Interviewer: The target is molybdenum cofactor guanylyltransferase from Gammaproteobacteria: MNNISGIILAGGKARRMGGEDKGLTRLQGKPMVQHVIERLTPQLSTLVISANRNQERYQQYGYPVVADGDEQFQGPLAGIASGIQATDTPLVLVSPCDTPLLPTNLVSRLYNLLQQSDSPIAVAHDGERLQQLCFLAKRSILDSITEQLEQEQRRVQQWINSLNPVICTFDQPIAFSNINTPEEQQRIAQQLEENR

The starting minibinder is: MEEKLKKEMLALQKEYKGKKMNIFQRAVFGLFGDNDMSFEKKLKIILRLAKRNPGEQSEKFKKLLKEIKKVYKELKKR

This is the structural model for those sequences.
């Protein structure tokens, strides 16, 4: 897709989990962010990584790394805004850094629904829950993010709901699994072995 | 049978245009418009979403789901 830039969100919740950077946690010998990059690059023209720490380590993957400039607006919306500002494509794909099994048709499915809709955003649903940090959107959503941050509203779900999103259901809960426990790591590792 | 169900879905979707929809309703409408899936697979997933979200269904959605179950059963016989 030549008109879509990817934005990988590499930050935020790691502080709640004892300071661990989940994007750099390894699965099958690779950092999580590397798995995500490998799933997204065949589907996208360019990538940027939004990270407020470990920027030098993230730069080693060969993509631009951007950070939020304003700590008052810390959170996923600030990272999304910084990522969009580092791109110039009409569409942006946003993804977490710790979802190593993203569908290989993620972008094409989201794109097709977005194009059929009046909504500026198409959000992935895994069949059990909405994946609020996994979406394809027109870059014009940046204006709505800026407005939310100026009103000190940082909740992603509220922002998404204000845009009347179209929802793309993949019915693949494992494809959007975040890796949080050793049992989840073992299950995901086995899934990666079976796909080989 | 399949064309009647498609017309009922479109009519319901138009009725909800401009109104607040919950995540379940948006997922169902998204599936019906998704051209990357077979019709049978769409119905299967819609029924699974409905089973996972019993409290999110209006009376009109419950009527639609009854038709979806009927059509899905007919498709499984083929």
């Amino acid at each position: 897709m030549n008109n879509i830039s990817g934005i990988i969100l590499a930050g935020g919740k790691a502080r709640r989990m004892g300071g661990e950077d989940k994007g750099l946690t390894r699965l099958q010998g690779k950092p999580m962010v590397q798995h995500v990059i490998e799933r997204l690059t065949p589907q996208l023209s360019t990538l940027v990584i939004s990270a407020n720490r470990n920027q030098e380590r993230y730069q080693q993957y060969g993509y631009p790394v951007v950070a939020d400039g304003d700590e008052q607006f810390q959170g996923p919306l600030a990272g999304i805004a910084s990522g969009i500002q580092a791109t110039d494509t009409p569409l942006v794909l946003v993804s977490p850094c710790d979802t190593p099994l993203l569908p290989t048709n993620l972008v094409s499915r989201l794109y097709n629904l977005l194009q059929q809709s009046d909504s500026p955003i198409a959000v992935a649903h895994d069949g059990e829950r909405l994946q609020q940090l996994c979406f394809l959107a027109k870059r014009s959503i940046l204006d709505s993010i800026t407005e939310q941050l100026e009103q000190e509203q940082r909740r992603v779900q509220q922002w998404i709901n204000s845009l009347n999103p179209v929802i793309c259901t993949f019915d693949q809960p494992i494809a959007f699994s975040n890796i949080n426990t050793p049992e989840e790591q073992q299950r995901i590792a086995q899934q990666l072995e079976e796909n080989r | 049978m399949e064309e009647k169900l498609k017309k009922e879905m479109l009519a319901l979707q138009k009725e909800y245009k401009g109104k607040k929809m919950n995540i379940f309703q948006r997922a169902v409408f998204g599936l019906f418009g998704d051209n990357d899936m077979s019709f049978e697979k769409k119905l299967k997933i819609i029924l699974r979403l409905a089973k996972r979200n019993p409290g999110e269904q209006s009376e009109k959605f419950k009527k639609l789901l009854k038709e979806i179950k009927k059509v899905y059963k007919e498709l499984k016989k083929r």

Designer: All structures and binding effects here come from computation rather than measurement.

Interviewer: The first step is Ile23Leu+Met37Phe on the binder. Ile23, in helix 2, rests against target Leu130 and Ile167; loop residue Met37 grazes target Arg109 and Thr169. What's the predicted effect on binding?

Designer: Negative. Phe37 reaches target Thr169, Phe170 and Asp171, while Leu23 trades Ile167 for target Gln157 and Asn161. Losing that hydrophobic contact may outweigh the gains. The start remains the reference, the best design so far.

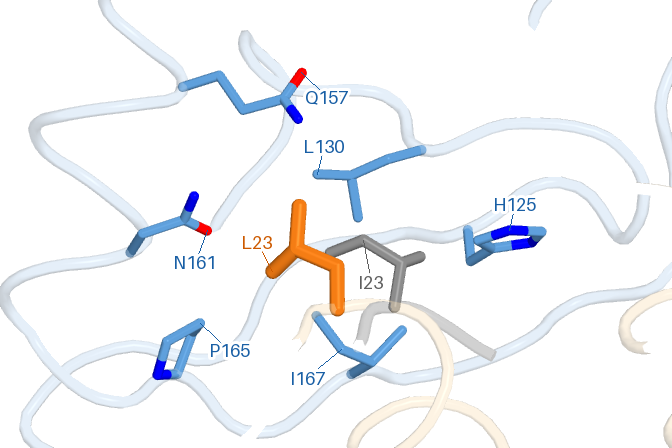
Ile23Leu, with the old side chain gray, the new one orange, and target residues including Leu130 and Ile167 blue. Only one of the repeated predictions is pictured each time, with dashes for its possible hydrogen bonds; some don't hold up in repeat predictions, and the text doesn't count them.

Interviewer: Ala27, in helix 2, skims target Ile167 and Thr169; Arg48, in helix 3, forms a salt bridge with target Asp171. Would Ala27Val+Arg48Asp lose grip?

Designer: Yes, its predicted grip loosens greatly. Val27 meets target His125 and Ile167, but Asp48 has no lasting contact, plausibly because Asp171 repels it.

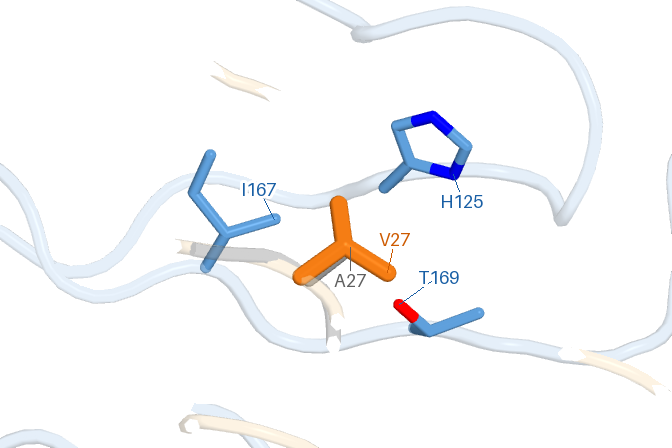
Ala27Val beside target His125, Ile167 and Thr169.

Interviewer: Loop residue Asp36 pairs with target Arg109, as Arg48 does with Asp171. Up, down or flat: binding after Asp36Ser+Arg48Lys?

Designer: Up, in the prediction, so this becomes the reference. Ser36 hydrogen-bonds to Arg109 and Lys48 keeps the salt bridge. Smaller side chains apparently suffice for both partners, though the contacts don't explain the gain.

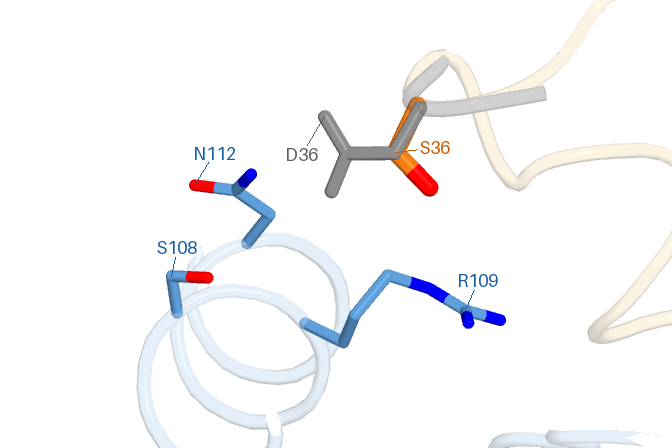
Asp36Ser near target Ser108, Arg109 and Asn112.

Interviewer: Met37 lies at the edge of contact, while Arg52, in helix 3, bonds to target Asp171 and the Gly127 backbone. Would Met37Asp+Arg52Glu bind weaker than the reference, or stronger?

Designer: Much weaker, as modelled. Asp37 gains a salt bridge with target Arg109, but Glu52 loses both bonds. An acid probably sits poorly near the target's Glu128 and Asp171.

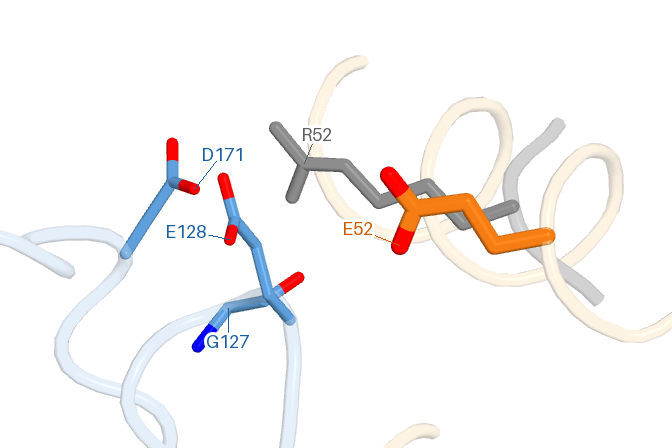
Arg52Glu with target Gly127, Glu128 and Asp171.

Interviewer: Ile23 touches target Leu130. Arg26, also in helix 2, lies along target Ile167 and hydrogen-bonds to Asn164 and the Pro165 backbone. What's the effect of Ile23Phe+Arg26Gly?

Designer: Strongly negative, by prediction. Phe23 spreads across more of the target, including Ile160 and Ile167, but Gly26 gives up nearly every contact. Glycine may also destabilize the helix.

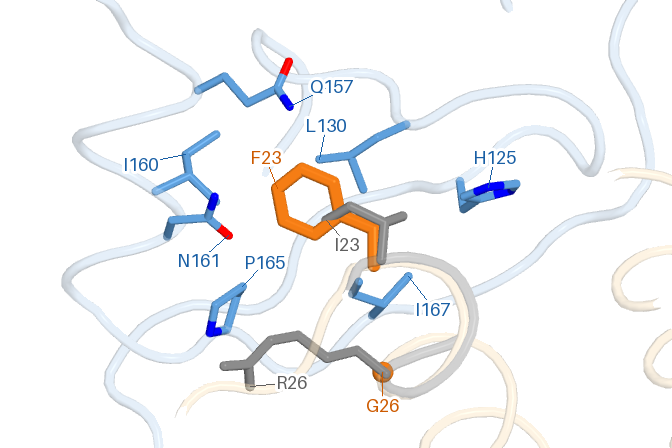
Ile23Phe+Arg26Gly among target Leu130, Ile160, Pro165 and Ile167.

Interviewer: In the reference, Arg26 and Ala27 both lean on target Ile167. If Arg26Leu+Ala27Ser were made, would it lose grip?

Designer: No, its computed grip stays about the same, and the reference stands. Leu26 loses the hydrogen bonds but still covers target Pro165 and Ile167, while Ser27 makes only light contact. This suggests that nonpolar bulk supplies much of what position 26 offers.

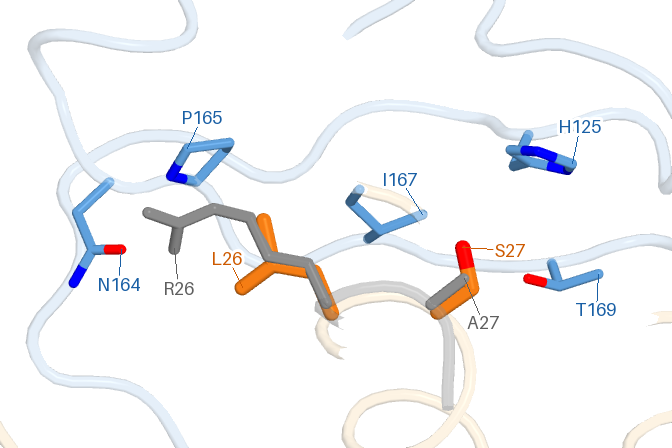
Arg26Leu+Ala27Ser beside target Asn164, Pro165 and Ile167.

Interviewer: Arg26 holds the target's Pro165 patch, Lys48 pairs with Asp171, and Leu49, in helix 3, sits against target Gly127. Up, down or flat after Arg26Leu+Lys48Glu+Leu49Ile?

Designer: Far down, the prediction says. Leu26 packs as before, Ile49 only brushes the target, and Glu48 loses the salt bridge. Since Leu26 is tolerated in the previous step, the charge reversal is the likeliest cause.

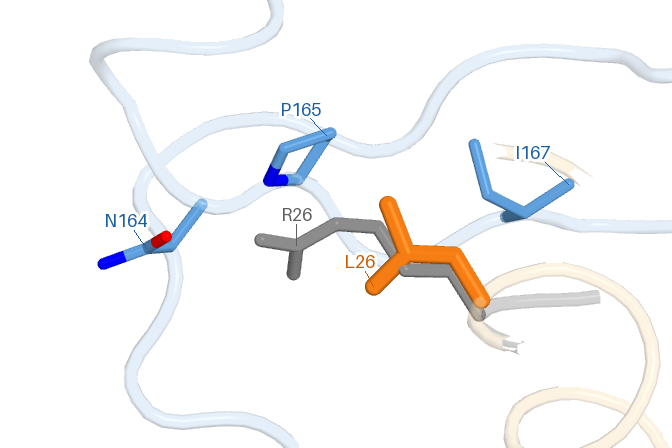
Arg26Leu with target Asn164, Pro165 and Ile167.

Interviewer: Arg26Glu+Lys48Ala replaces the partners of target Asn164 and Asp171. Weaker or stronger?

Designer: Much weaker is the expectation. No reliable bound arrangement emerges, so new contacts are unknown. Alanine cannot form a salt bridge, and glutamate may suit the largely nonpolar Pro165 patch poorly.

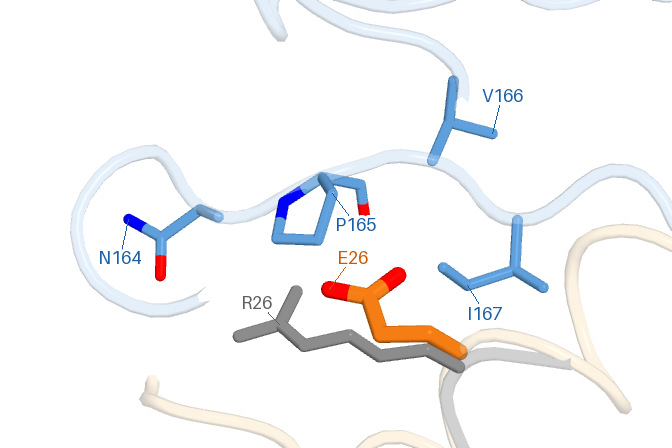
Arg26Glu near target Asn164, Pro165 and Ile167.

Interviewer: Gly30, in helix 2, just reaches target Leu113 and Ile167, and Lys48 has its Asp171 bridge. What's the effect of Gly30Leu+Lys48His?

Designer: Sharply negative in the model, which cannot place the binder with confidence. Leucine may crowd a tight spot, and histidine, shorter and mostly uncharged, probably replaces lysine badly.

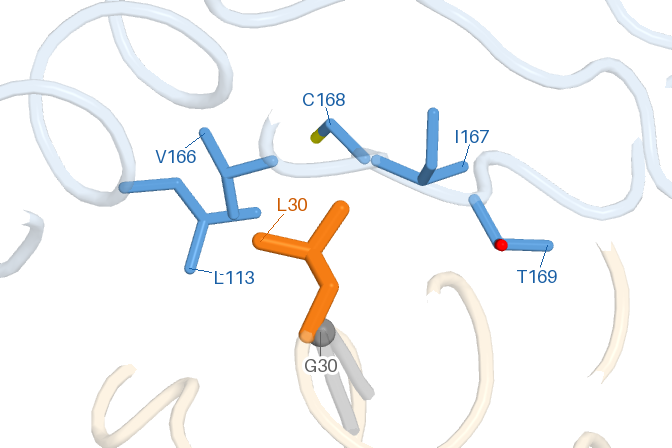
Gly30Leu laid onto the earlier design's pose, near target Leu113, Ile167 and Cys168.

Interviewer: Arg26Glu+Lys48Met+Leu49Asn changes the residues facing target Pro165, Asp171 and Gly127. Would it lose grip?

Designer: Yes, its predicted grip loosens severely, with no dependable pose to inspect. Methionine approaches lysine's length but lacks its charge, which may matter, though the three edits can't be separated.

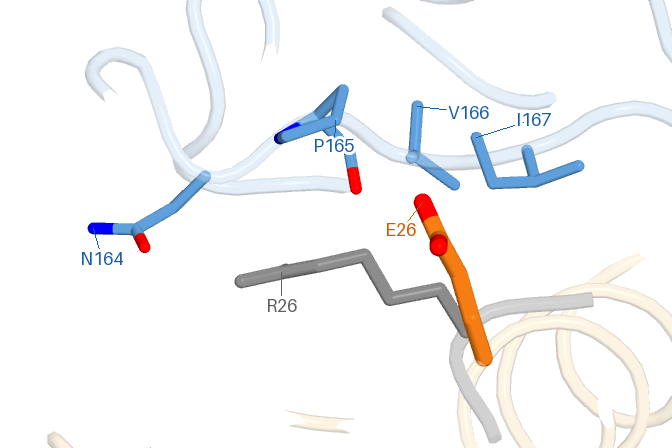
Arg26Glu overlaid on the earlier design's pose, beside target Asn164, Pro165 and Ile167.

Interviewer: Leu31, in helix 2, contacts target Thr169, and Ser36 hydrogen-bonds to target Arg109. Up, down or flat after Leu31Ile+Ser36Asp?

Designer: Flat, as computed, so the reference stays. Ile31 keeps the Thr169 contact; Asp36 lies against Arg109 and hydrogen-bonds to target Asn112. That restoring aspartate costs nothing evident hints that the earlier gain owes more to Lys48, although Ile31 clouds the comparison.

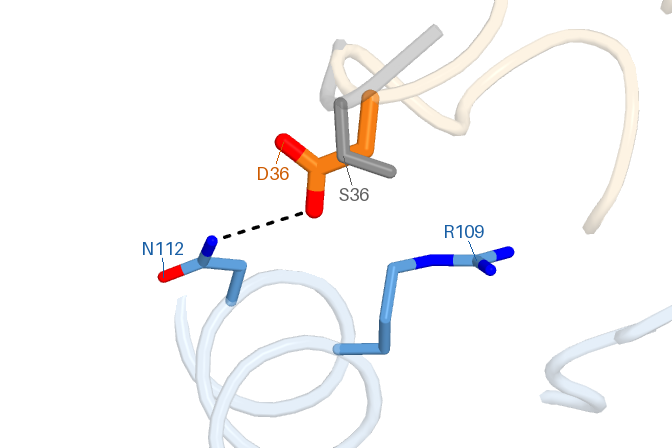
Ser36Asp with target Arg109 and Asn112.

Interviewer: Lys48, Leu49 and Arg52 together hold target Asp171 and Gly127. Would Lys48Leu+Leu49Thr+Arg52Tyr bind weaker or stronger?

Designer: Far weaker, by prediction, and its placement is uncertain. Both of these positive partners for Asp171 disappear at once, which probably unmoors helix 3.

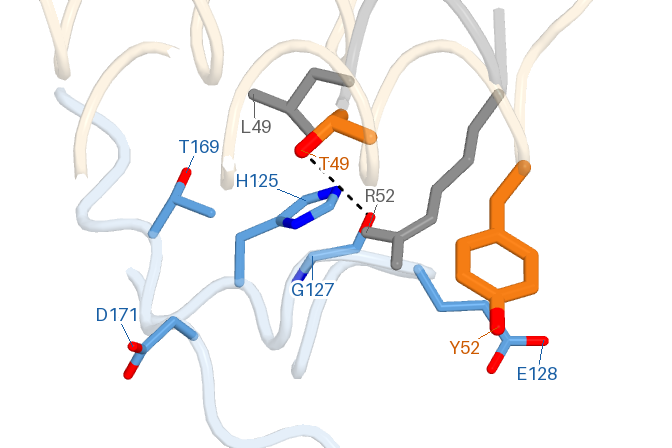
Leu49Thr+Arg52Tyr near target Gly127, Glu128 and Asp171.

Interviewer: In the binder's loop, Asp34 forms a salt bridge with target Arg109, and Ser36 a hydrogen bond. What's the effect of Asp34Leu+Ser36Pro?

Designer: Heavily negative, as modelled, without a trustworthy complex. Neither new side chain can make those bonds, and proline may also distort the loop.

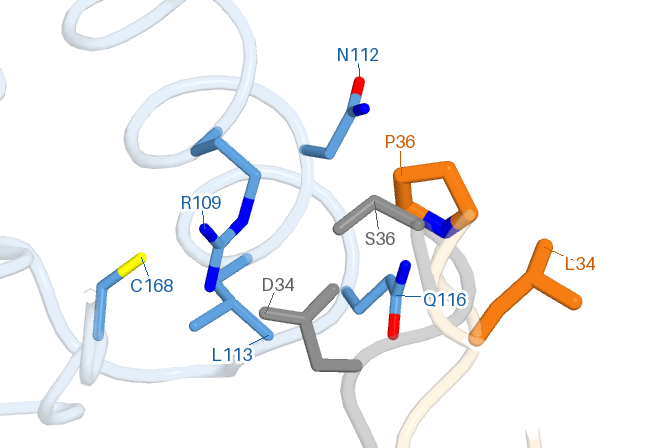
Asp34Leu+Ser36Pro laid onto the earlier design's pose, near target Arg109, Asn112 and Leu113.

Interviewer: Met37 grazes target Arg109 and Thr169, and Asn53, in the loop after helix 3, has no consistent partner. Would Met37Leu+Asn53Tyr lose grip?

Designer: No, its predicted grip tightens, making it the reference. Leu37 settles against Arg109, and Tyr53 hydrogen-bonds to target His125. Binder Arg52 shifts its backbone bond from target Gly127 to Glu128, while Ile23 eases off target Leu130. The gain plausibly comes from engaging two nearly idle positions.

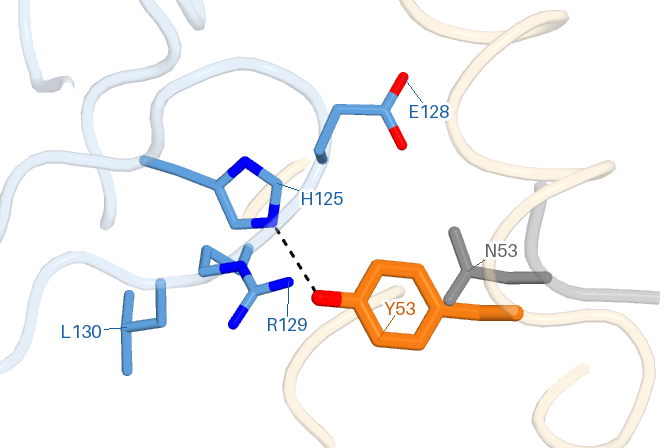
Asn53Tyr beside target His125, Glu128 and Leu130.

Interviewer: Ser36 and Tyr53 now hydrogen-bond to target Arg109 and His125 respectively. Up, down or flat after Ser36Trp+Tyr53Gln?

Designer: Steeply down, in the prediction. Trp36 lies against target Asn105 and Arg109, but Gln53 finds no stable contact. Added bulk seemingly cannot repay the two lost hydrogen bonds.

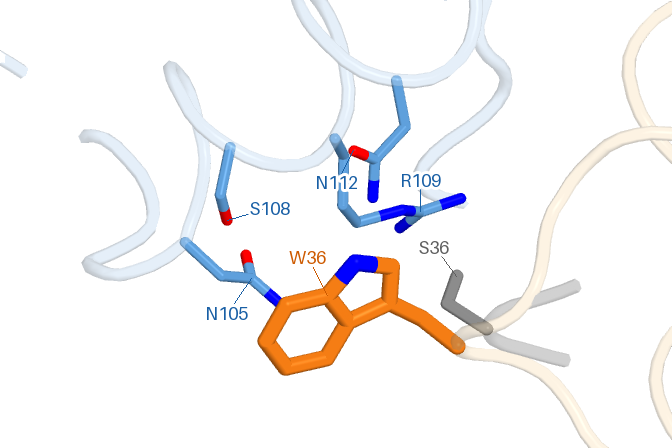
Ser36Trp with target Asn105, Arg109 and Asn112.

Interviewer: Ile23 now only skims the target around Leu130, Leu31 contacts Thr169, and loop residue Asn35 brushes target Gln116. Is Ile23Thr+Leu31Thr+Asn35Pro weaker or stronger?

Designer: Stronger, as computed, and it becomes the reference. Both threonines touch lightly, while Pro35 nestles against target Asn112 and Gln116. Binder Ser36 switches its hydrogen bond to Asn112, and Arg52 gains a salt bridge with target Glu128. Proline may steady the loop, but no edit is tested alone.

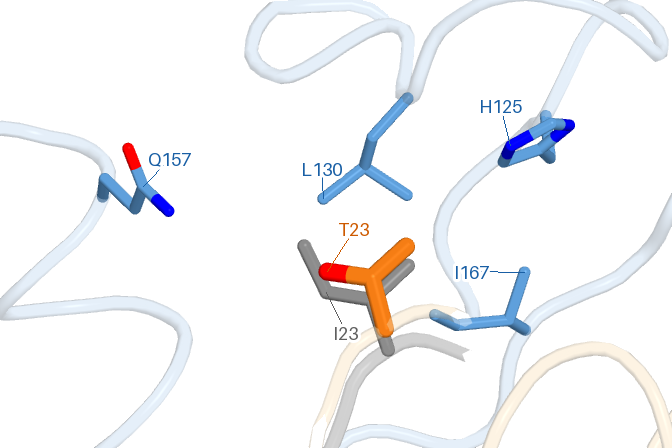
Ile23Thr among target His125, Leu130, Gln157 and Ile167.

Interviewer: Asp34 pairs with target Arg109, and Lys48 with target Asp171. What's the effect of Asp34Ala+Lys48Arg?

Designer: Strongly negative, by prediction. Arg48 bridges both Glu128 and Asp171 on the target, and Ser36 returns to Arg109, but Ala34 merely grazes target Leu113. Losing the Asp34 salt bridge is the likelier cause, though arginine may contribute.

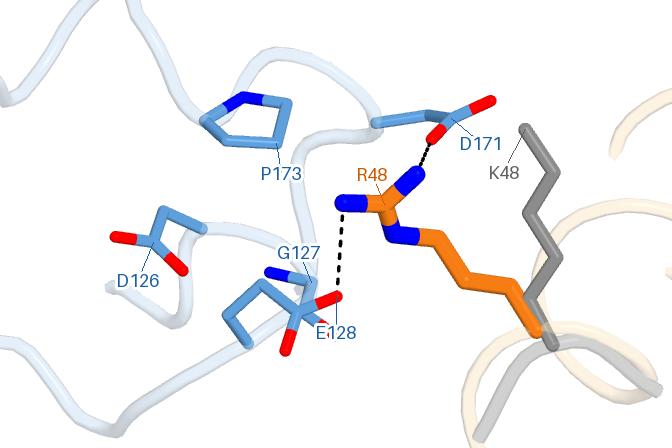
Lys48Arg near target Gly127, Glu128, Asp171 and Pro173.

Interviewer: Which design is best overall?

Designer: The one carrying Ile23Thr+Leu31Thr+Asn35Pro+Asp36Ser+Met37Leu+Arg48Lys+Asn53Tyr. It is predicted to bind far better than the start, with a confidently modelled interface: MEEKLKKEMLALQKEYKGKKMNTFQRAVFGTFGDPSLSFEKKLKIILKLAKRYPGEQSEKFKKLLKEIKKVYKELKKR

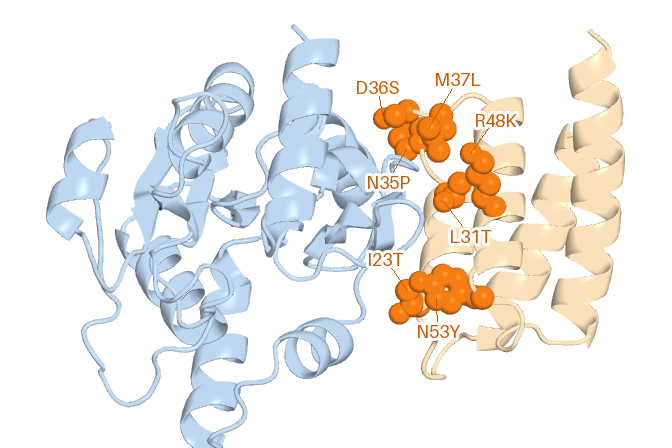
The final complex, with the target pale blue, the binder pale orange, and side chains that differ from the start as orange spheres.

Interviewer: What does this target want from a binder?

Designer: The predictions favor complementary charges at two sites. Binder Asp34 meets target Arg109, while Lys48 and Arg52 meet the target's acidic Asp171 and Glu128. They also favor covering target Pro165 and Ile167 with a substantial side chain at binder position 26, arginine or apparently leucine, supported by Ala27 on Ile167 and Ile45 on target Thr169 and Asp171.

In the binder's loops, the favored set is Pro35 against target Asn112 and Gln116, a small hydrogen-bonding residue at 36, Leu37 against target Arg109, and Tyr53 reaching target His125. Binder positions 23 and 31 seem not to need large hydrophobic side chains.

The predictions argue against removing or reversing the charges at 34, 48 and 52, even when new contacts appear elsewhere. Glycine or glutamate at 26, leucine at 30, and tryptophan or proline at 36 appear only in much poorer variants. Because every step combines edits, each single-position preference remains an inference.